# Fitting a nanobody to a helical surface of a DUF4214 protein

A surface that mixes hydrophobic and charged side chains poses a double problem: a binder must cover the nonpolar groups while compensating any polar ones that it removes from water. The largely helical site on this DUF4214 domain-containing protein, from an unclassified Caulobacter, placed leucines and a phenylalanine among glutamates and arginines. All structures and outcomes described here were computed rather than measured.

Target sequence: MTAGDRFIQSAPLKARFRDAHERRAYQRALEVARRIVDDPSLLEKGRAFLDRFVKDDPRQRRGYALWIETLRLEPEQVVRLLIADDEQGAFLRETAPVFTTISPDMARQLTSRSA

Starting nanobody: QVQLQESGGGLVQAGGSLRLSCAASGRGFFIYGMGWFRQAPGKEREFVAAITWIAGTTNYADSVKGRFTISRDNAKNTVYLQMNSLKPEDTAVYYCAADFIGSSGEESYYWGQGTQVTVSS

Backbone model:
């Protein structure tokens, strides 16, 4: 059992969703969080994505600002915020940079299990 | 609806200290940051200090650096301004300000009603 697996098993998770789309997005965020705990260097890739694709887009100004602040925290704190069941967590998930890619097969499995 | 409740103003001798507090309440939002502005009679409102909510990153006007300290308590949604080594030039109405992000991502700025700080020489 990896550190990421233990993190997910012990974390207070969001349990209620408006629709299947929101549920699938949350499951993807959980997998991203697990991978970040196992490999914190993925946060550097997210920072690079923000700087390259998000920083200069006025439509993404608020998400950029919040994510730069969030990335000042320790990795476990970052992932706790990312998966939190609150308005801030929802906004962070909606505006998250690309930290890592999830394969099409894994994405299908996540949607099947959440249904 | 968001509400800001300020407290801690008053009259103090030069060289003295005061601590201002501002509590935010309401639903359907989260705080990006909070801060303080001040306005002396006949002057424009000027920035004093601000703190971000997630990481606690601070920023201060040059005129207060080293004398004022901003801090926050995330659990209470409260920001504090510790004002030390007060000077007559610090006399002003101090306004709490908050930068909120609503459930739809909309940004909203709110101001308190202000609290008077008077520093006598």
């Amino acid at each position: 059992m990896t550190a990421g697996d233990r993190f997910i098993q012990s974390a207070p998770l969001k349990a209620r969703f408006r629709d299947a789309h929101e549920r699938r997005a949350y499951q993807r965020a959980l997998e991203v969080a697990r991978r970040i705990v196992d490999d914190p260097s993925l946060l550097e890739k997210g920072r690079a994505f923000l700087d390259r694709f998000v920083k200069d887009d006025p439509r993404q100004r608020r998400g950029y600002a919040l994510w730069i602040e969030t990335l000042r925290l320790e990795p476990e704190q970052v992932v706790r915020l990312l998966i939190a069941d609150d308005e801030q967590g929802a906004f962070l998930r909606e505006t998250a940079p690309v930290f890592t890619t999830i394969s099409p097969d894994m994405a299908r499995q996540l949607t099947s299990r959440s249904a | 609806q968001v509400q800001l409740q300020e407290s801690g103003g008053g009259l103090v001798q030069a060289g003295g200290s005061l601590r201002l507090s501002c509590a935010a309440s309401g639903r359907g939002f989260f705080i990006y940051g909070m801060g303080w502005f001040r306005q002396a009679p006949g002057k424009e409102r000027e920035f004093v200090a601000a703190i971000t909510w997630i990481a606690g990153t601070t920023n201060y006007a040059d005129s207060v650096k080293g004398r004022f300290t901003i801090s926050r308590d995330n659990a209470k949604n409260t920001v504090y301004l510790q004002m030390n080594s007060l000077k007559p030039e610090d006399t002003a109405v101090y306004y709490c300000a908050a930068d909120f992000i609503g459930s739809s991502g909309e940004e909203s700025y709110y101001w308190g009603q202000g609290t008077q700080v008077t520093v006598s020489s």

Numbering ran sequentially along each chain, without an antibody scheme. All mutations were made in the binder, each mutant deriving from the best design so far.

## I to K at position 54

With I to K at position 54, predicted affinity fell far below that of the starting design. This CDR2 isoleucine had rested against target L66, T70, L73, L81 and Q88. The mutant could not be placed reliably, plausibly because lysine brought a charge into a leucine-rich patch.

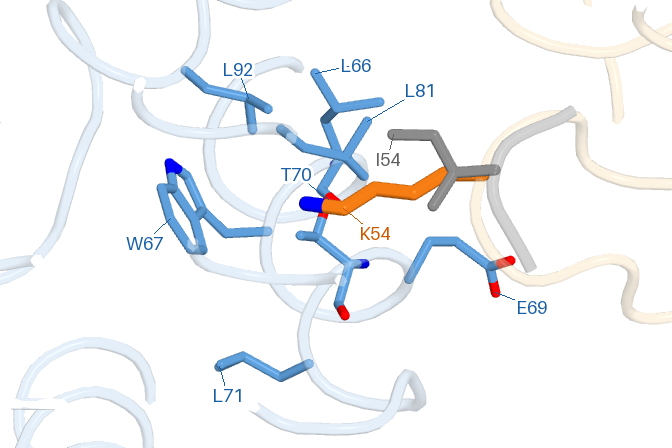
I (gray) to K (orange) at position 54, overlaid on the earlier pose, with target residues including L66, T70 and L81 in blue. Only one of the repeated predictions is pictured each time, with dashes for its possible hydrogen bonds; the description keeps to bonds found in a majority of the models.

## E to Y at position 107

Introducing E to Y at position 107 left predicted binding about unchanged, and glutamate was kept. Tyrosine preserved this CDR3 position's packing against target R62 but lost the salt bridge to target R61, which therefore seemed dispensable.

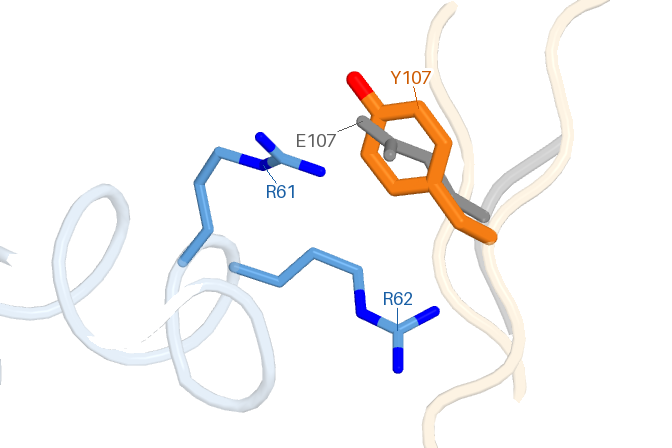
E to Y at position 107, beside target R61 and R62.

## F to N at position 30

According to the prediction, F to N at position 30 made binding far worse. The CDR1 phenylalanine had lain against target L66, E87, Q88 and F91. Asparagine still reached E87 and Q88, hydrogen-bonding to the latter's backbone, but this apparently could not replace hydrophobic contact with L66 and F91.

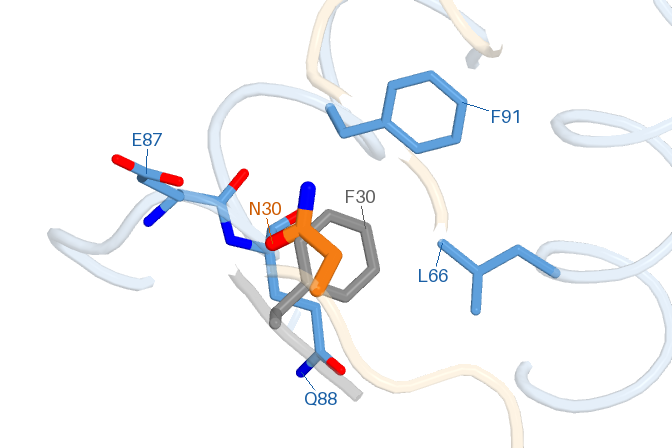
F to N at position 30, with target L66, E87, Q88 and F91.

## F to I at 30, G to Y at 56, T to I at 57

Once given F to I at position 30, G to Y at 56 and T to I at 57, the binder was expected to bind far more loosely. No dependable pose emerged. The binder lost both the F30 ring and the T57 hydrogen bond donor to target E69, while G56 had lacked a steady partner; their effects were inseparable.

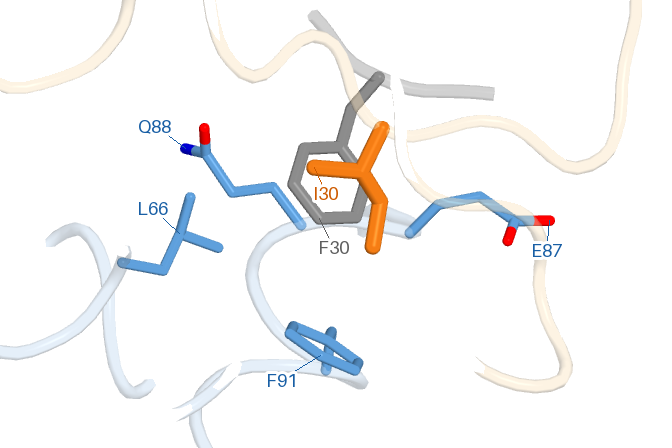
F to I at position 30, with target L66, E87, Q88 and F91.

## F to G at position 30

With F to G at position 30, modelled engagement faded sharply, and the binding geometry became uncertain. Glycine left no side chain to cover target L66 and F91, supporting the inference drawn from asparagine.

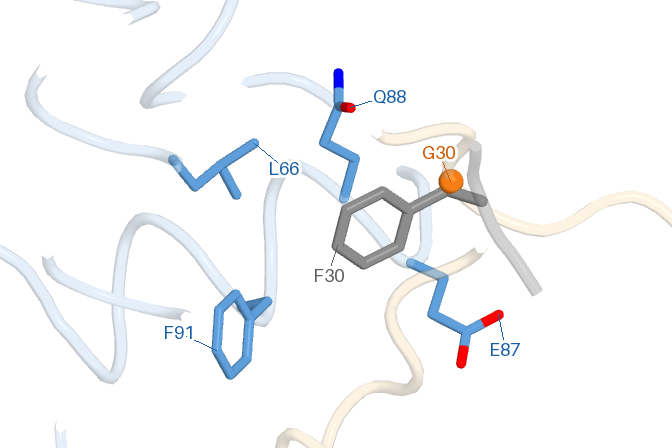
F to G at position 30, facing target L66, E87, Q88 and F91.

## T to N at position 52

The mutant carrying T to N at position 52 had much lower predicted affinity and no reliable placement. Threonine had both packed against and hydrogen-bonded to target E69. Asparagine can also donate hydrogen bonds, so its different shape may have been the obstacle.

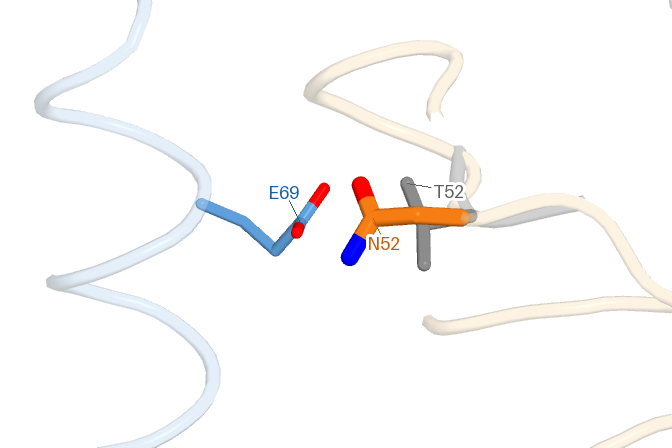
T to N at position 52, overlaid on the earlier pose beside target E69.

## G to L at 28, T to S at 52

When G to L at position 28 and T to S at 52 were introduced, the computed verdict was severe impairment, with the pose unresolved. Serine kept a hydroxyl but lacked threonine's methyl group near target E69, while leucine added bulk where glycine had grazed target E87. Either could have been responsible.

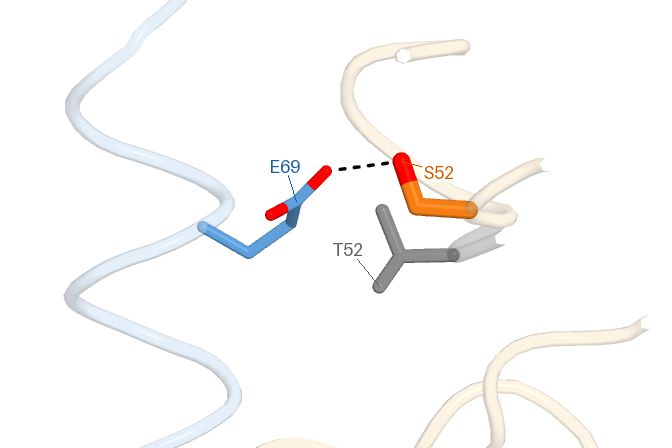
T to S at position 52, beside target E69.

## Y to K at position 32

The mutant with Y to K at position 32 was predicted to bind far worse than the starting design, still the best so far. Tyrosine had covered target A65 and L66. No convincing complex was obtained with lysine, whose flexible, charged chain presumably suited those nonpolar residues poorly.

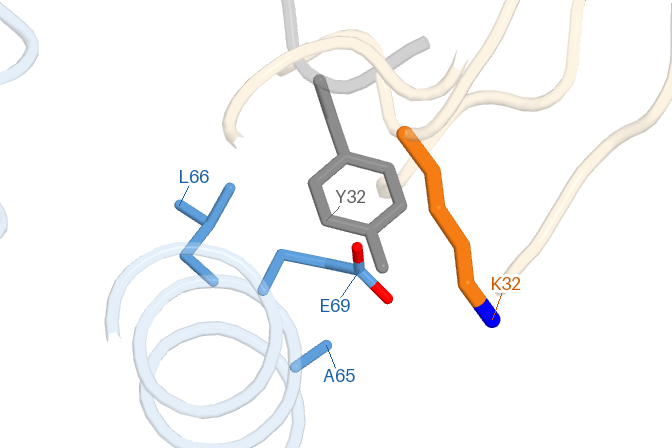
Y to K at position 32, with target A65, L66 and E69.

## F to G at position 29

With F to G at position 29 in place, the binder was expected to bind more tightly, and this became the best design so far. Phenylalanine had made no consistent target contact, and glycine only brushed target E87. The contacts did not explain the gain; greater backbone freedom may have helped CDR1 settle.

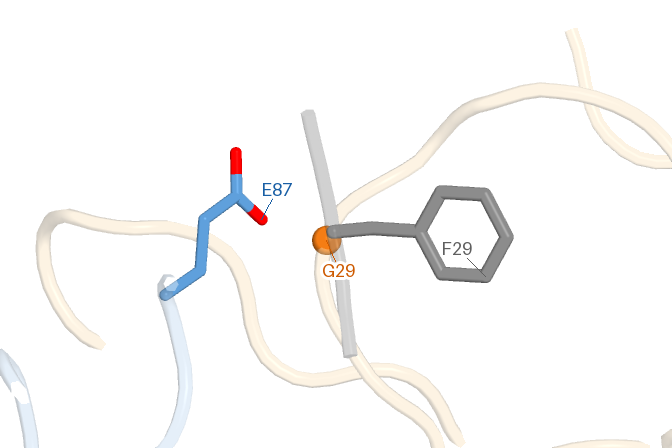
F to G at position 29, near target E87.

## F to S at 30, I to F at 54, E to D at 107

After F to S at position 30, I to F at 54 and E to D at 107, predicted engagement weakened greatly and no trustworthy pose remained. The mutations removed the ring beside target F91, enlarged the residue facing the target's leucines, and shortened an acid that now bridged target R61 and R62. None could be blamed individually.

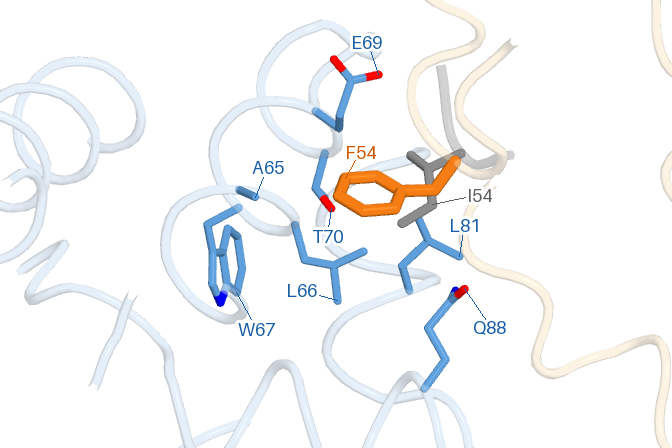
I to F at position 54, overlaid on the earlier pose near target L66, T70, L81 and Q88.

## F to V at 100, I to Y at 101, E to D at 106

Combining F to V at position 100, I to Y at 101 and E to D at 106 increased predicted affinity, and all three were carried forward. Binder Y101 kept isoleucine's contact with target F91 and added target R62, whose flat guanidinium can pair well with aromatic rings. Binder D106 only skimmed R62, V100 had no steady partner, and I54 lost contact with target T70. Tyrosine was a plausible contributor but was not tested alone.

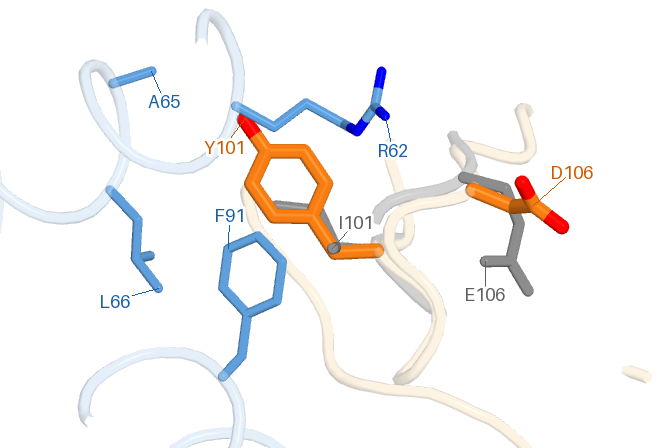
I to Y at position 101 and E to D at 106, with target R62, A65, L66 and F91.

## G to S at position 28

For G to S at position 28, the computed verdict was essentially no change, and glycine stayed. Its marginal contact with target E87 disappeared with serine, suggesting that it had contributed little.

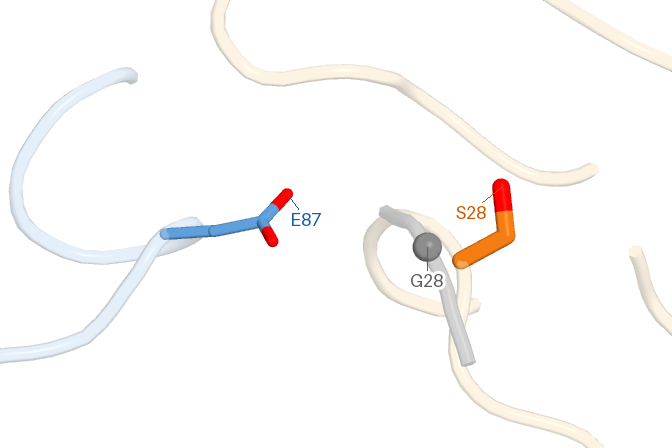
G to S at position 28, near target E87.

## G to Y at position 29

According to the prediction, G to Y at position 29 gave worse binding than the best design so far. In that design, the glycine backbone hydrogen-bonded to target E87, which tyrosine scarcely reached. Like the original phenylalanine, tyrosine may have disfavored the backbone geometry needed for this bond.

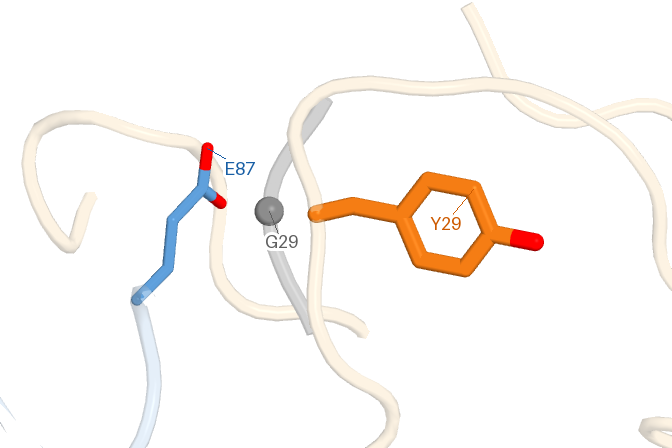
G to Y at position 29, near target E87.

## G to R at 28, G to N at 29, F to Q at 30

Once it carried G to R at position 28, G to N at 29 and F to Q at 30, the binder was modelled as binding far more loosely, in no well-defined orientation. Losing the ring against target L66 and F91 could have sufficed, although replacing both glycines may also have disturbed the bond to target E87.

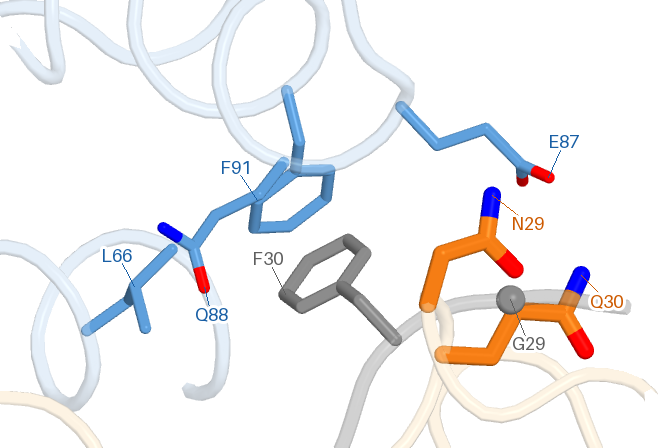
F to Q at position 30 and G to N at 29, overlaid on the earlier pose with target L66, E87, Q88 and F91.

## G to S at 33, G to E at 105

With G to S at position 33 and G to E at 105, predicted engagement intensified, and both were retained. Neither new residue contacted the target steadily, and the backbone hydrogen bond from binder G105 to target R62 was lost. The contacts thus left the improvement unexplained; reduced loop flexibility was one possibility.

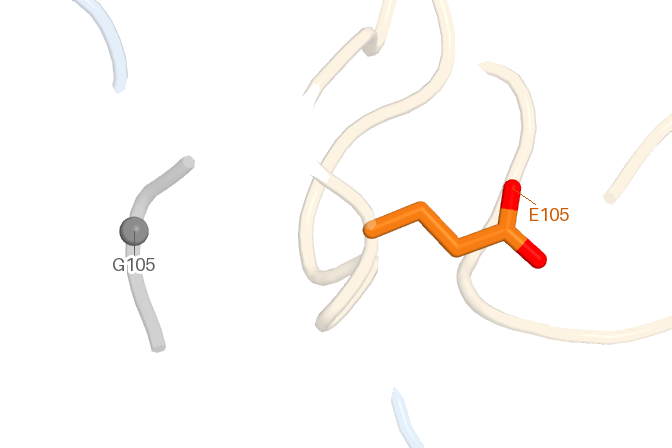
G to E at position 105, with the old binder overlaid on the new pose and no target residue close enough to draw.

## G to P at 29, T to N at 57, V to F at 100

The mutant with G to P at position 29, T to N at 57 and V to F at 100 had greatly decreased predicted affinity and could not be positioned with confidence. Proline, lacking a backbone NH, may have broken the bond to target E87. Asparagine replaced a hydroxyl bonded to target E69, and phenylalanine added bulk near target R62, leaving the cause ambiguous.

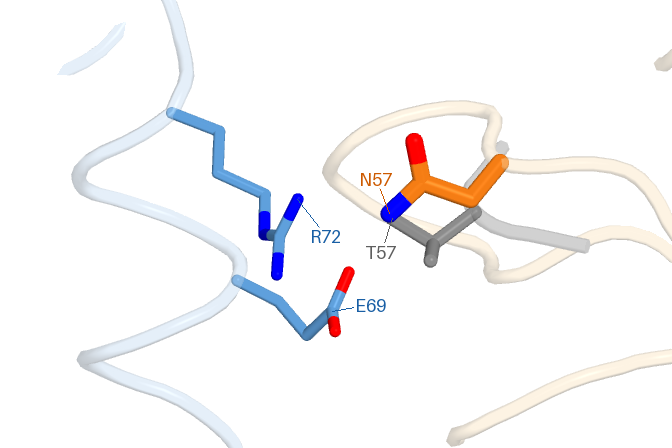
T to N at position 57, with target E69 and R72.

## Y to V at 32, Y to F at 101

Introducing Y to V at position 32 and Y to F at 101 impaired predicted binding. Valine kept contact with target L66 but lost A65 and E69, whereas phenylalanine still met target R62 and F91. This pointed toward position 32 without excluding a role for the hydroxyl of binder Y101.

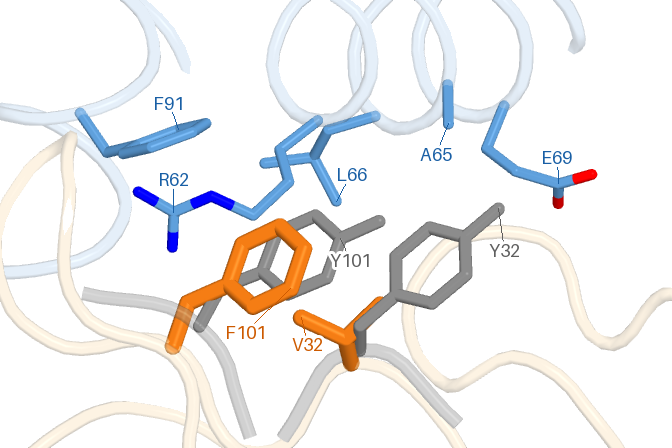
Y to F at position 101 and Y to V at 32, with target R62, A65, L66, E69 and F91.

## The resulting design and the preferences of the site

The best design overall carried F to G at position 29, G to S at 33, F to V at 100, I to Y at 101, G to E at 105 and E to D at 106. It was predicted to bind far better than the start, through a confidently modelled interface.

Final nanobody: QVQLQESGGGLVQAGGSLRLSCAASGRGGFIYSMGWFRQAPGKEREFVAAITWIAGTTNYADSVKGRFTISRDNAKNTVYLQMNSLKPEDTAVYYCAADVYGSSEDESYYWGQGTQVTVSS

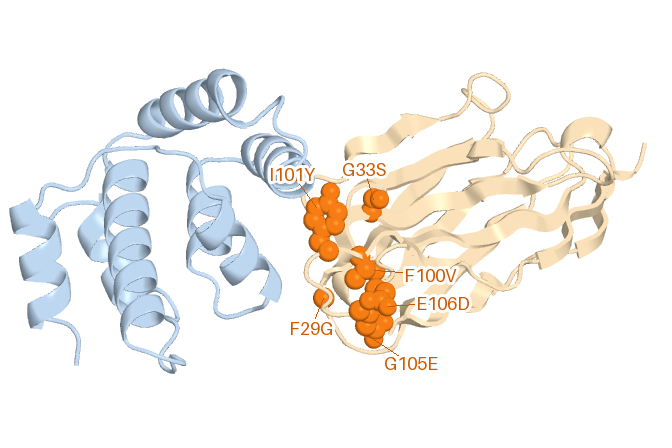
The final complex, with the target pale blue, the binder pale orange and side chains differing from the start as orange spheres.

The predictions favored hydrophobic coverage around target L66, supplied by aromatic rings at binder positions 30 and 32 and isoleucine at 54. Beside this core, binder T52 and T57 offered hydrogen bonds to target E69, while the small binder A55 lay against target E69 and R72. The favored design also used the backbone of binder G29 to reach target E87, binder Y101 to span target R62 and F91, and binder S108 to hydrogen-bond to R62.

Binder positions 28 and 107 tolerated the single mutations tried. The predictions argued against glycine or polar residues at 30, lysine at 32 or 54, asparagine at 52 and bulky aromatics at 29.